User: A tryptophan on one of the target's strands sits in the site this 68-residue minibinder covers. The target is an Activator of Hsp90 ATPase homologue 1/2-like C-terminal domain-containing protein.

Target sequence: MTAELDPARILKFDRLVRAPIDLVFEMFSDARHLDAWWGPDGFQNETHEMDFSVGGLWRYTMHGPDGKDWPNWIRYREITPPSRISYEHGGEMGEPAHFDGIITFGTEGDQTRVTMILIFPTQEARDATFKFGAIEGGKQTLARLDAYVSAIHSSS

Starting binder: MTIREIIARIENSPELRRHLGYMGSFYVNMLKERLDASEAAGGKDIEELEDIRSKLEDMLEYLERLKQ

Folding the sequences together gives this model.
């Protein structure tokens, strides 16, 4: 419990997203949406299976801009609509997660503050391979969410 | 090892790539862009080149410990 709160193992980033909370939360619940926006610029997703429920699995391949493919899995630990999702995130099935994630959603006027918290197994894991990439990549990911859901919201 | 040799080791070793992940790949690509820009400018900013090298060396060291 205390280890999940260790600041040395955590990266946190957020964005005020231009859509109401129920719509923003919905963007995380369906592979058709996730395949369209999830990930940093230049990465594209191919979902193989998705079960958006506690204990469920989202298994997908990220196709990188350099032509390399990256297997990914997410296993959901908590889903509390419309305010919170927690999960484990890994690469190869059968191997330990790279990190745990928490996504929170809060209403701010007619918009939604989306916060992502990544919890790494050690400070070294956070610092060596994920810190700088995860910060910029996470910011790009939330910007893609904002653009995607804003377009849906505007056209409704 | 040169900076580009470190990059090649990280990107082309299946054992290291397994632990790198897409976010690590994104990070390596950011460092490659910085390196490209530095070389295009004449390679004179030693502090920039050393920072790039240090980050890649830290990444390589971490990944090598994980491949066990």
């Amino acid at each position: 419990m205390t280890a999940e709160l260790d600041p040395a193992r955590i990266l946190k980033f957020d964005r005020l997203v231009r859509a109401p909370i129920d719509l923003v939360f919905e963007m995380f619940s369906d592979a058709r949406h996730l395949d369209a926006w999830w990930g940093p610029d230049g990465f594209q997703n191919e979902t193989h299976e998705m079960d958006f429920s506690v204990g469920g699995l989202w298994r997908y391949t990220m196709h990188g801009p350099d032509g390399k493919d990256w297997p990914n899995w997410i296993r959901y630990r908590e889903i509390t609509p419309p305010s919170r999702i927690s999960y484990e995130h890994g690469g190869e099935m059968g191997e330990p997660a790279h990190f745990d994630g928490i996504i929170t959603f809060g209403t701010e006027g007619d918009q939604t503050r989306v916060t992502m918290i990544l919890i790494f197994p050690t400070q070294e894991a956070r610092d060596a391979t994920f810190k700088f990439g995860a910060i910029e990549g996470g910011k790009q990911t939330l910007a893609r969410l904002d653009a995607y859901v804003s377009a849906i919201h505007s056209s409704s | 090892m040169t900076i580009r040799e470190i990059i090649a080791r990280i990107e082309n070793s299946p054992e290291l790539r397994r632990h790198l992940g897409y976010m690590g790949s994104f990070y390596v690509n950011m460092l490659k862009e910085r390196l490209d820009a530095s070389e295009a400018a004449g390679g004179k900013d030693i502090e920039e080149l050393e920072d790039i090298r240090s980050k890649l060396e830290d990444m390589l060291e971490y990944l090598e410990r994980l491949k066990q």

How do they meet?

Expert: That tryptophan, Trp70, touches the binder's second and third helices, while the fourth lies against the target's helix around Phe132. All structures and binding effects here are model predictions, and experiments might show otherwise.

User: Is the L63K variant worth pursuing for binding?

Expert: No, it is predicted to bind far worse. The binder's Leu63, in helix 4, has no steady target contact, yet with lysine the complex cannot be placed reliably. The leucine may support the binder's own fold.

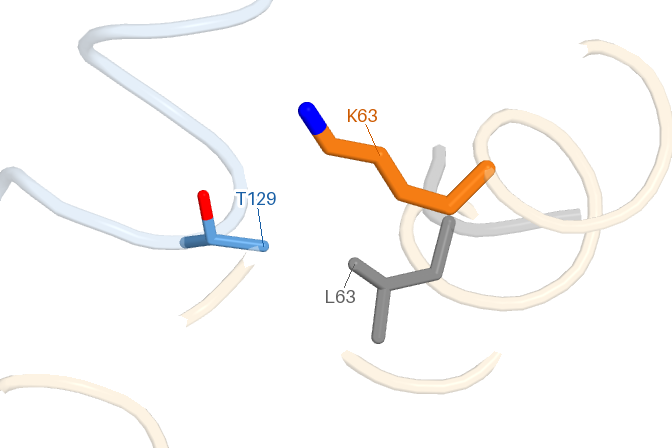
L63K on the earlier pose near target Thr129, with the old side chain gray, the new one orange and the target blue. Only one of the repeated predictions is pictured each time, with dashes for its possible hydrogen bonds; the description keeps to bonds found in a majority of the models.

User: Say what M23I does to the interaction with the target.

Expert: Nothing notable; the modelled interaction holds. In helix 3, methionine touches the target's Phe130, Ala134 and Gly137, while isoleucine meets Phe99, Thr129 and Ala134 in a shifted pose. Either hydrophobic residue seems acceptable, and methionine stays.

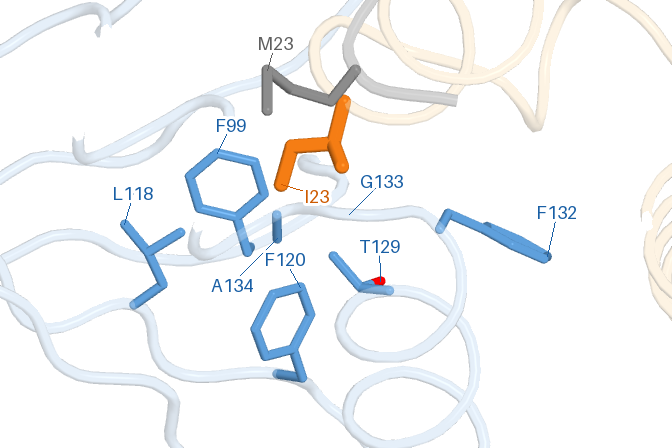
M23I with target Phe99, Thr129 and Ala134.

User: Does S38A strengthen or weaken the complex?

Expert: Neither, as computed. This helix 3 position makes no lasting target contact with either side chain, and serine stays.

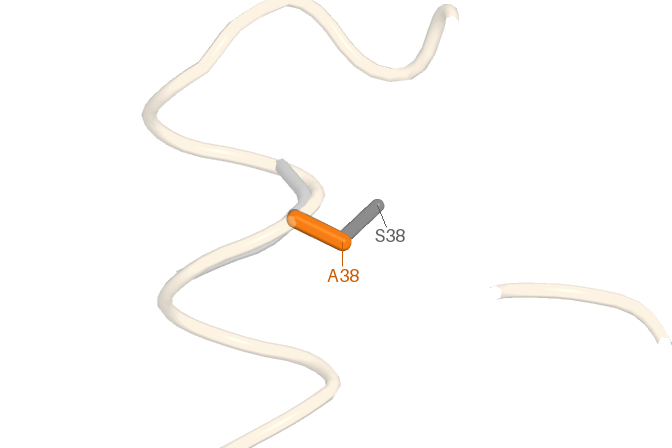
S38A, with no target residue close enough to draw.

User: Is K55R worth pursuing?

Expert: Not for binding, which is predicted to be about the same. Arginine loses the lysine's contact from helix 4 to target Phe132. The binder's Met59 and Tyr62 reach that ring instead, and its Asp58 pairs with target Lys131, perhaps compensating. Lysine stays.

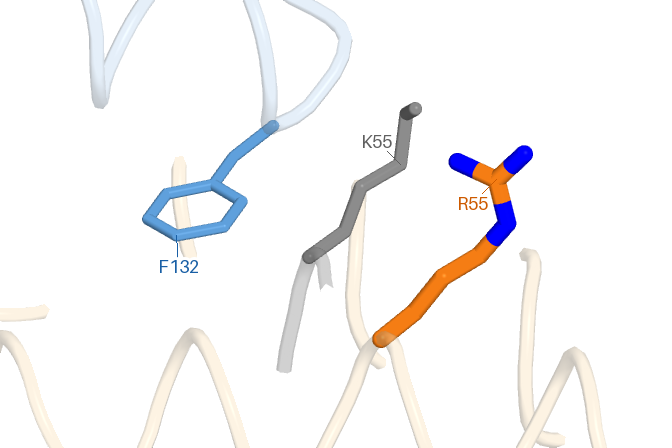
K55R beside target Phe132.

User: What does F26V do to the interaction?

Expert: It loosens the predicted interaction and is dropped. From helix 3, Phe26 spans the target's Pro40, Phe43, Gly133, Glu136, Gly137 and Gln140. Valine keeps only Pro40 and Phe43, and the pose moves. It is probably too short to bridge the loop and the helix.

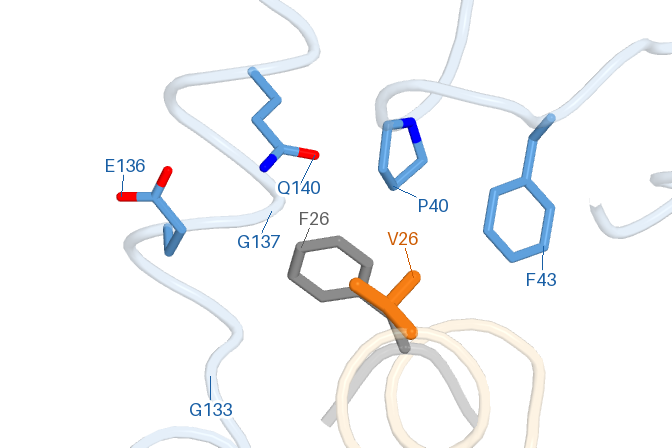
F26V among target Pro40, Phe43, Glu136 and Gln140.

User: Does Y62W strengthen or weaken the complex?

Expert: It weakens the modelled complex, so tyrosine stays. The binder's Tyr62, in helix 4, lies along target Glu124, Ala125, Ala128 and Thr129. Tryptophan trades Ala125 and Thr129 for Asp127, Lys131 and Phe132 as the binder shifts, suggesting that the larger ring fits this surface less well.

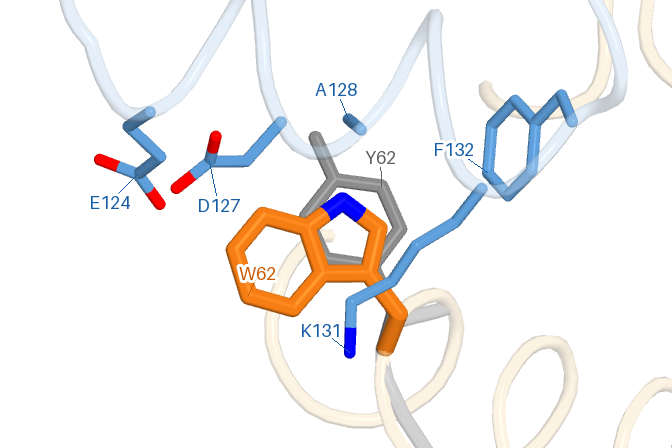
Y62W with target Glu124, Ala128 and Phe132.

User: Is M30K worth pursuing for binding?

Expert: Yes, it is predicted to bind better, and it becomes the best design so far. Methionine in helix 3 simply rests against target Glu136. Lysine keeps that contact and adds a salt bridge, so the opposite charge probably accounts for the gain.

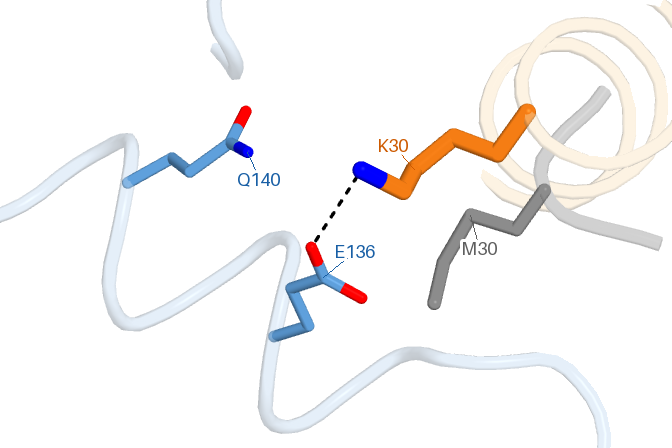
M30K near target Glu136 and Gln140.

User: Say what Y62Q does to the interaction.

Expert: It loosens it in the prediction and is set aside. In the best design so far, Tyr62 touches target Glu124, Ala128 and Phe132, whereas glutamine reaches only Ala128. A flexible polar chain apparently cannot replace the ring's broad face.

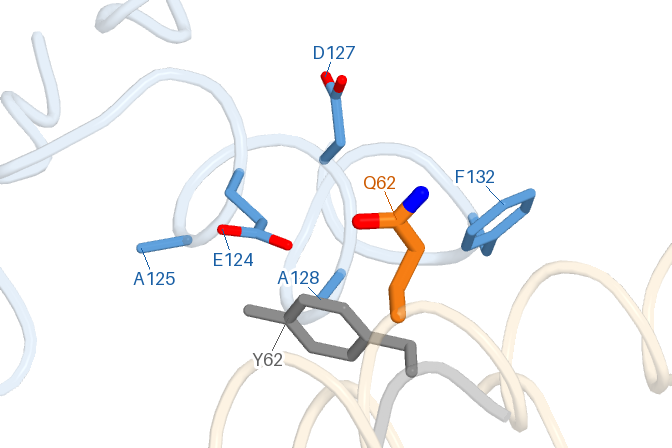
Y62Q with target Glu124, Ala128 and Phe132.

User: Does E11L strengthen or weaken the complex?

Expert: It strengthens the predicted complex and is carried forward with M30K. In helix 1, Glu11 touches target Lys68 but also sits near the like-charged Asp66. Leucine only grazes both, and the binder's Asn29 gains a hydrogen bond to Asp66. The benefit likely comes from removing repulsion.

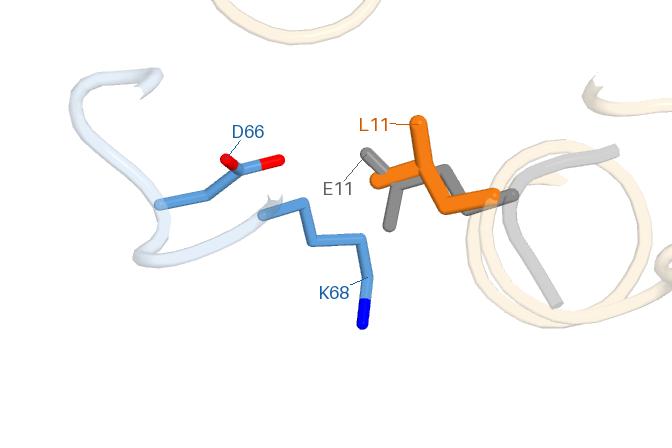
E11L near target Asp66 and Lys68.

User: Is N12Q worth pursuing?

Expert: No, its computed binding is worse. Asn12, in helix 1, hydrogen-bonds to target Lys68, while glutamine hardly reaches it. The extra methylene probably misplaces the amide, so asparagine stays.

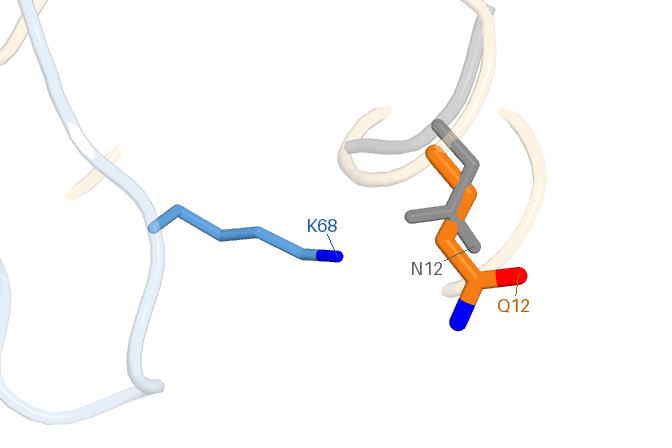
N12Q beside target Lys68.

User: What does K30H do to the interaction?

Expert: It loosens the modelled interaction greatly, so lysine stays. Lys30 now only brushes target Glu136, whereas histidine rests on it and hydrogen-bonds to Gln140. Elsewhere, however, the binder's Arg17 loses its bond to the target's Asp69 backbone, and Arg18 its salt bridge to Glu95. Those losses, or the missing positive charge, may outweigh the local gains.

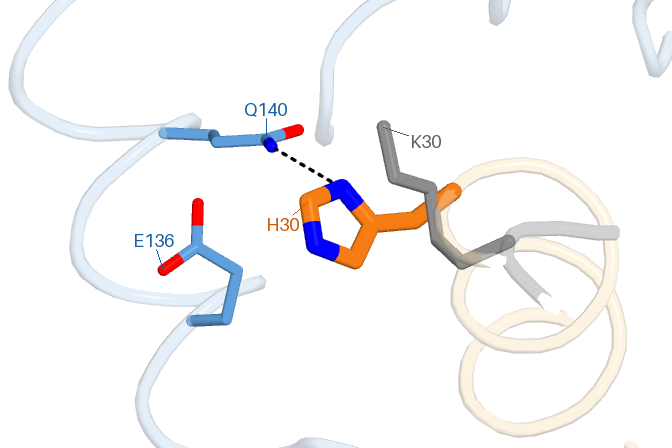
K30H near target Glu136 and Gln140.

User: Does Y62K strengthen or weaken the complex?

Expert: It is predicted to weaken it sharply and is discarded. Lysine touches target Asp127 and Ala128 but gives up the tyrosine's contacts with Glu124 and Phe132. The binder's Asp58 also loses its salt bridge to target Lys131. Despite the acids nearby, this spot seems to prefer a ring of tyrosine's size.

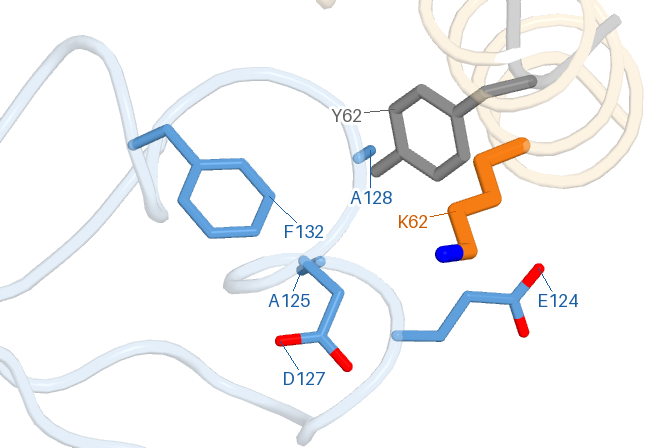
Y62K with target Glu124, Asp127, Ala128 and Phe132.

User: Is Y22M worth pursuing for binding?

Expert: No, predicted binding is far worse. From helix 3, Tyr22 nestles among the target's Pro40, Phe43, Met62, Trp70, Asn72 and His89. Methionine retains only Met62, and probably cannot fill a pocket suited to a flat aromatic ring. Tyrosine stays.

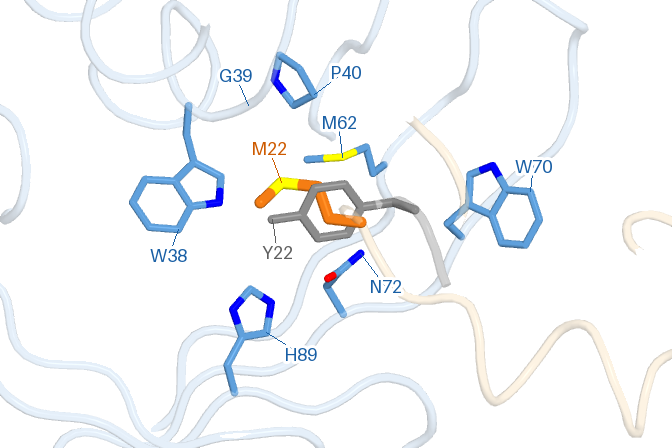
Y22M among target Pro40, Met62, Trp70, Asn72 and His89.

User: Say what L16F does to the interaction.

Expert: It tightens the computed interaction and joins M30K and E11L in the best design so far. Leu16, in helix 2, has no steady target contact, but phenylalanine lies against target Trp70, and the binder's Leu20 switches from Trp70 to Phe132. The aromatic pairing plausibly outweighs the hydrogen bonds lost by the binder's Asn12 and Asn29.

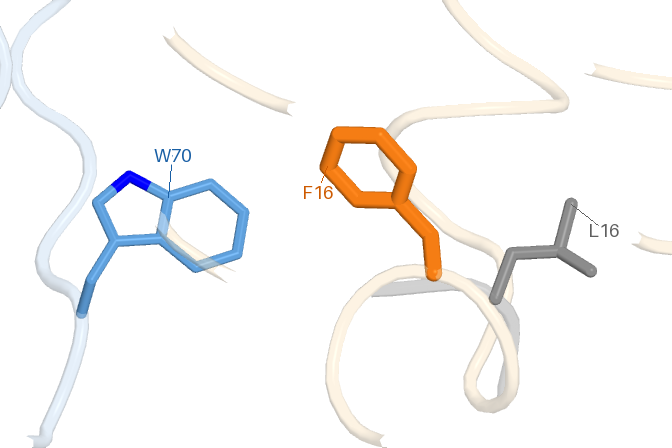
L16F beside target Trp70.

User: Does Y27R strengthen or weaken the complex?

Expert: It greatly weakens the predicted complex and is not kept. Tyr27, in helix 3, leans on target Phe132. Arginine does too, and adds a hydrogen bond to the backbone of target Lys131, so the contacts alone don't explain the drop. Losing the aromatic ring may be the cost.

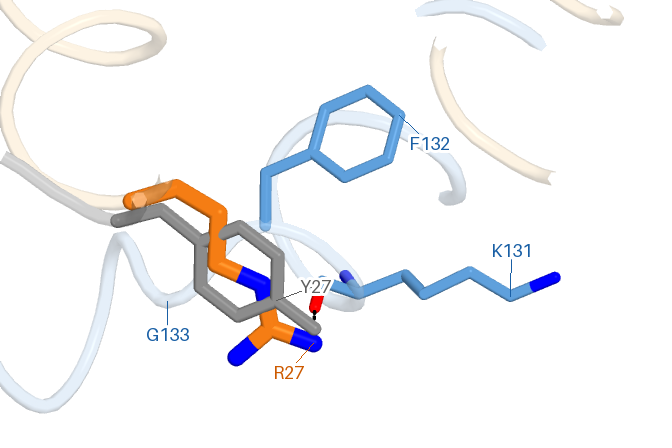
Y27R with target Lys131 and Phe132.

User: Is S38A worth pursuing in the best design so far?

Expert: Not for binding; the prediction is essentially unchanged. Again neither residue steadily touches the target. The binder's Ser25 loses contact with target Phe43 at no evident cost, and Ser38 stays.

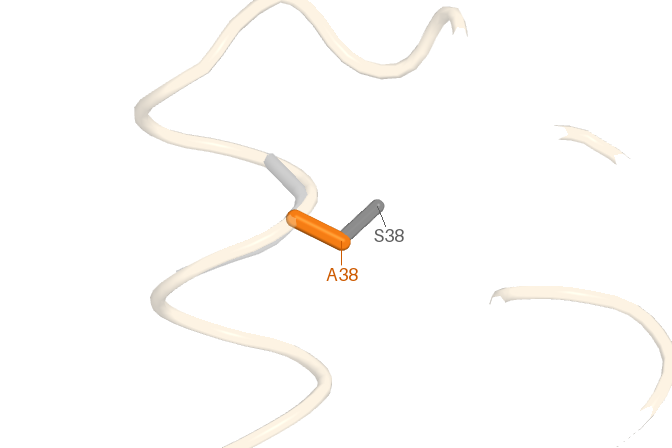
S38A, with no target residue within drawing range.

User: What does Y27P do to the interaction?

Expert: It loosens the modelled interaction severely and is dropped. Proline still touches target Phe132, but the binder's Ser25 loses its hydrogen bond to target Trp70. Like arginine, proline lacks the aromatic ring, and it may also distort helix 3.

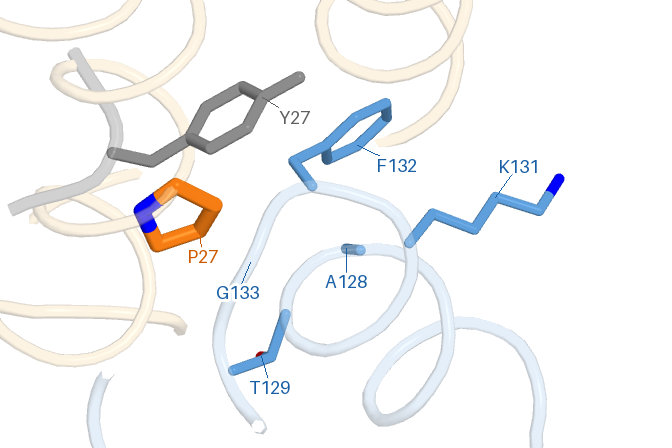
Y27P with target Lys131, Phe132 and Gly133.

User: Which design is best overall?

Expert: The one combining E11L, L16F and M30K, which is predicted to bind far better than the start, with a confidently modelled interface.

Final binder: MTIREIIARILNSPEFRRHLGYMGSFYVNKLKERLDASEAAGGKDIEELEDIRSKLEDMLEYLERLKQ

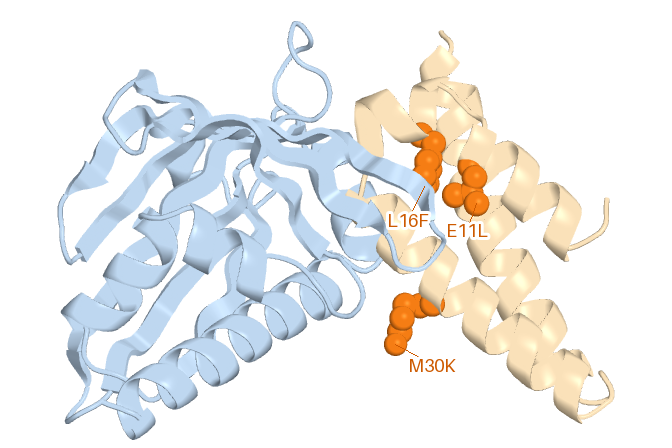
The final complex, with the target pale blue, the binder pale orange and the changed side chains as orange spheres.

User: What does this target want from a binder?

Expert: The predictions favor aromatic side chains across the interface: the binder's Tyr22 in the pocket beside target Trp70, Phe16 against Trp70 itself, Phe26 between Phe43 and the helix bearing Glu136, and Tyr27 and Tyr62 on Phe132.

At the edges, they favor an uncharged residue at binder position 11 near target Asp66, asparagine over glutamine at 12, and lysine at 30, although its salt bridge to Glu136 does not persist in the final model. The binder's Arg18 and Asp58 pair with target Glu95 and Lys131. Positions 23, 38 and 55 tolerate the conservative swaps tried.

The predictions argue against replacing the rings at binder positions 22, 26, 27 and 62 with non-aromatic residues, enlarging Tyr62 to tryptophan, and putting histidine at 30 or lysine at 63.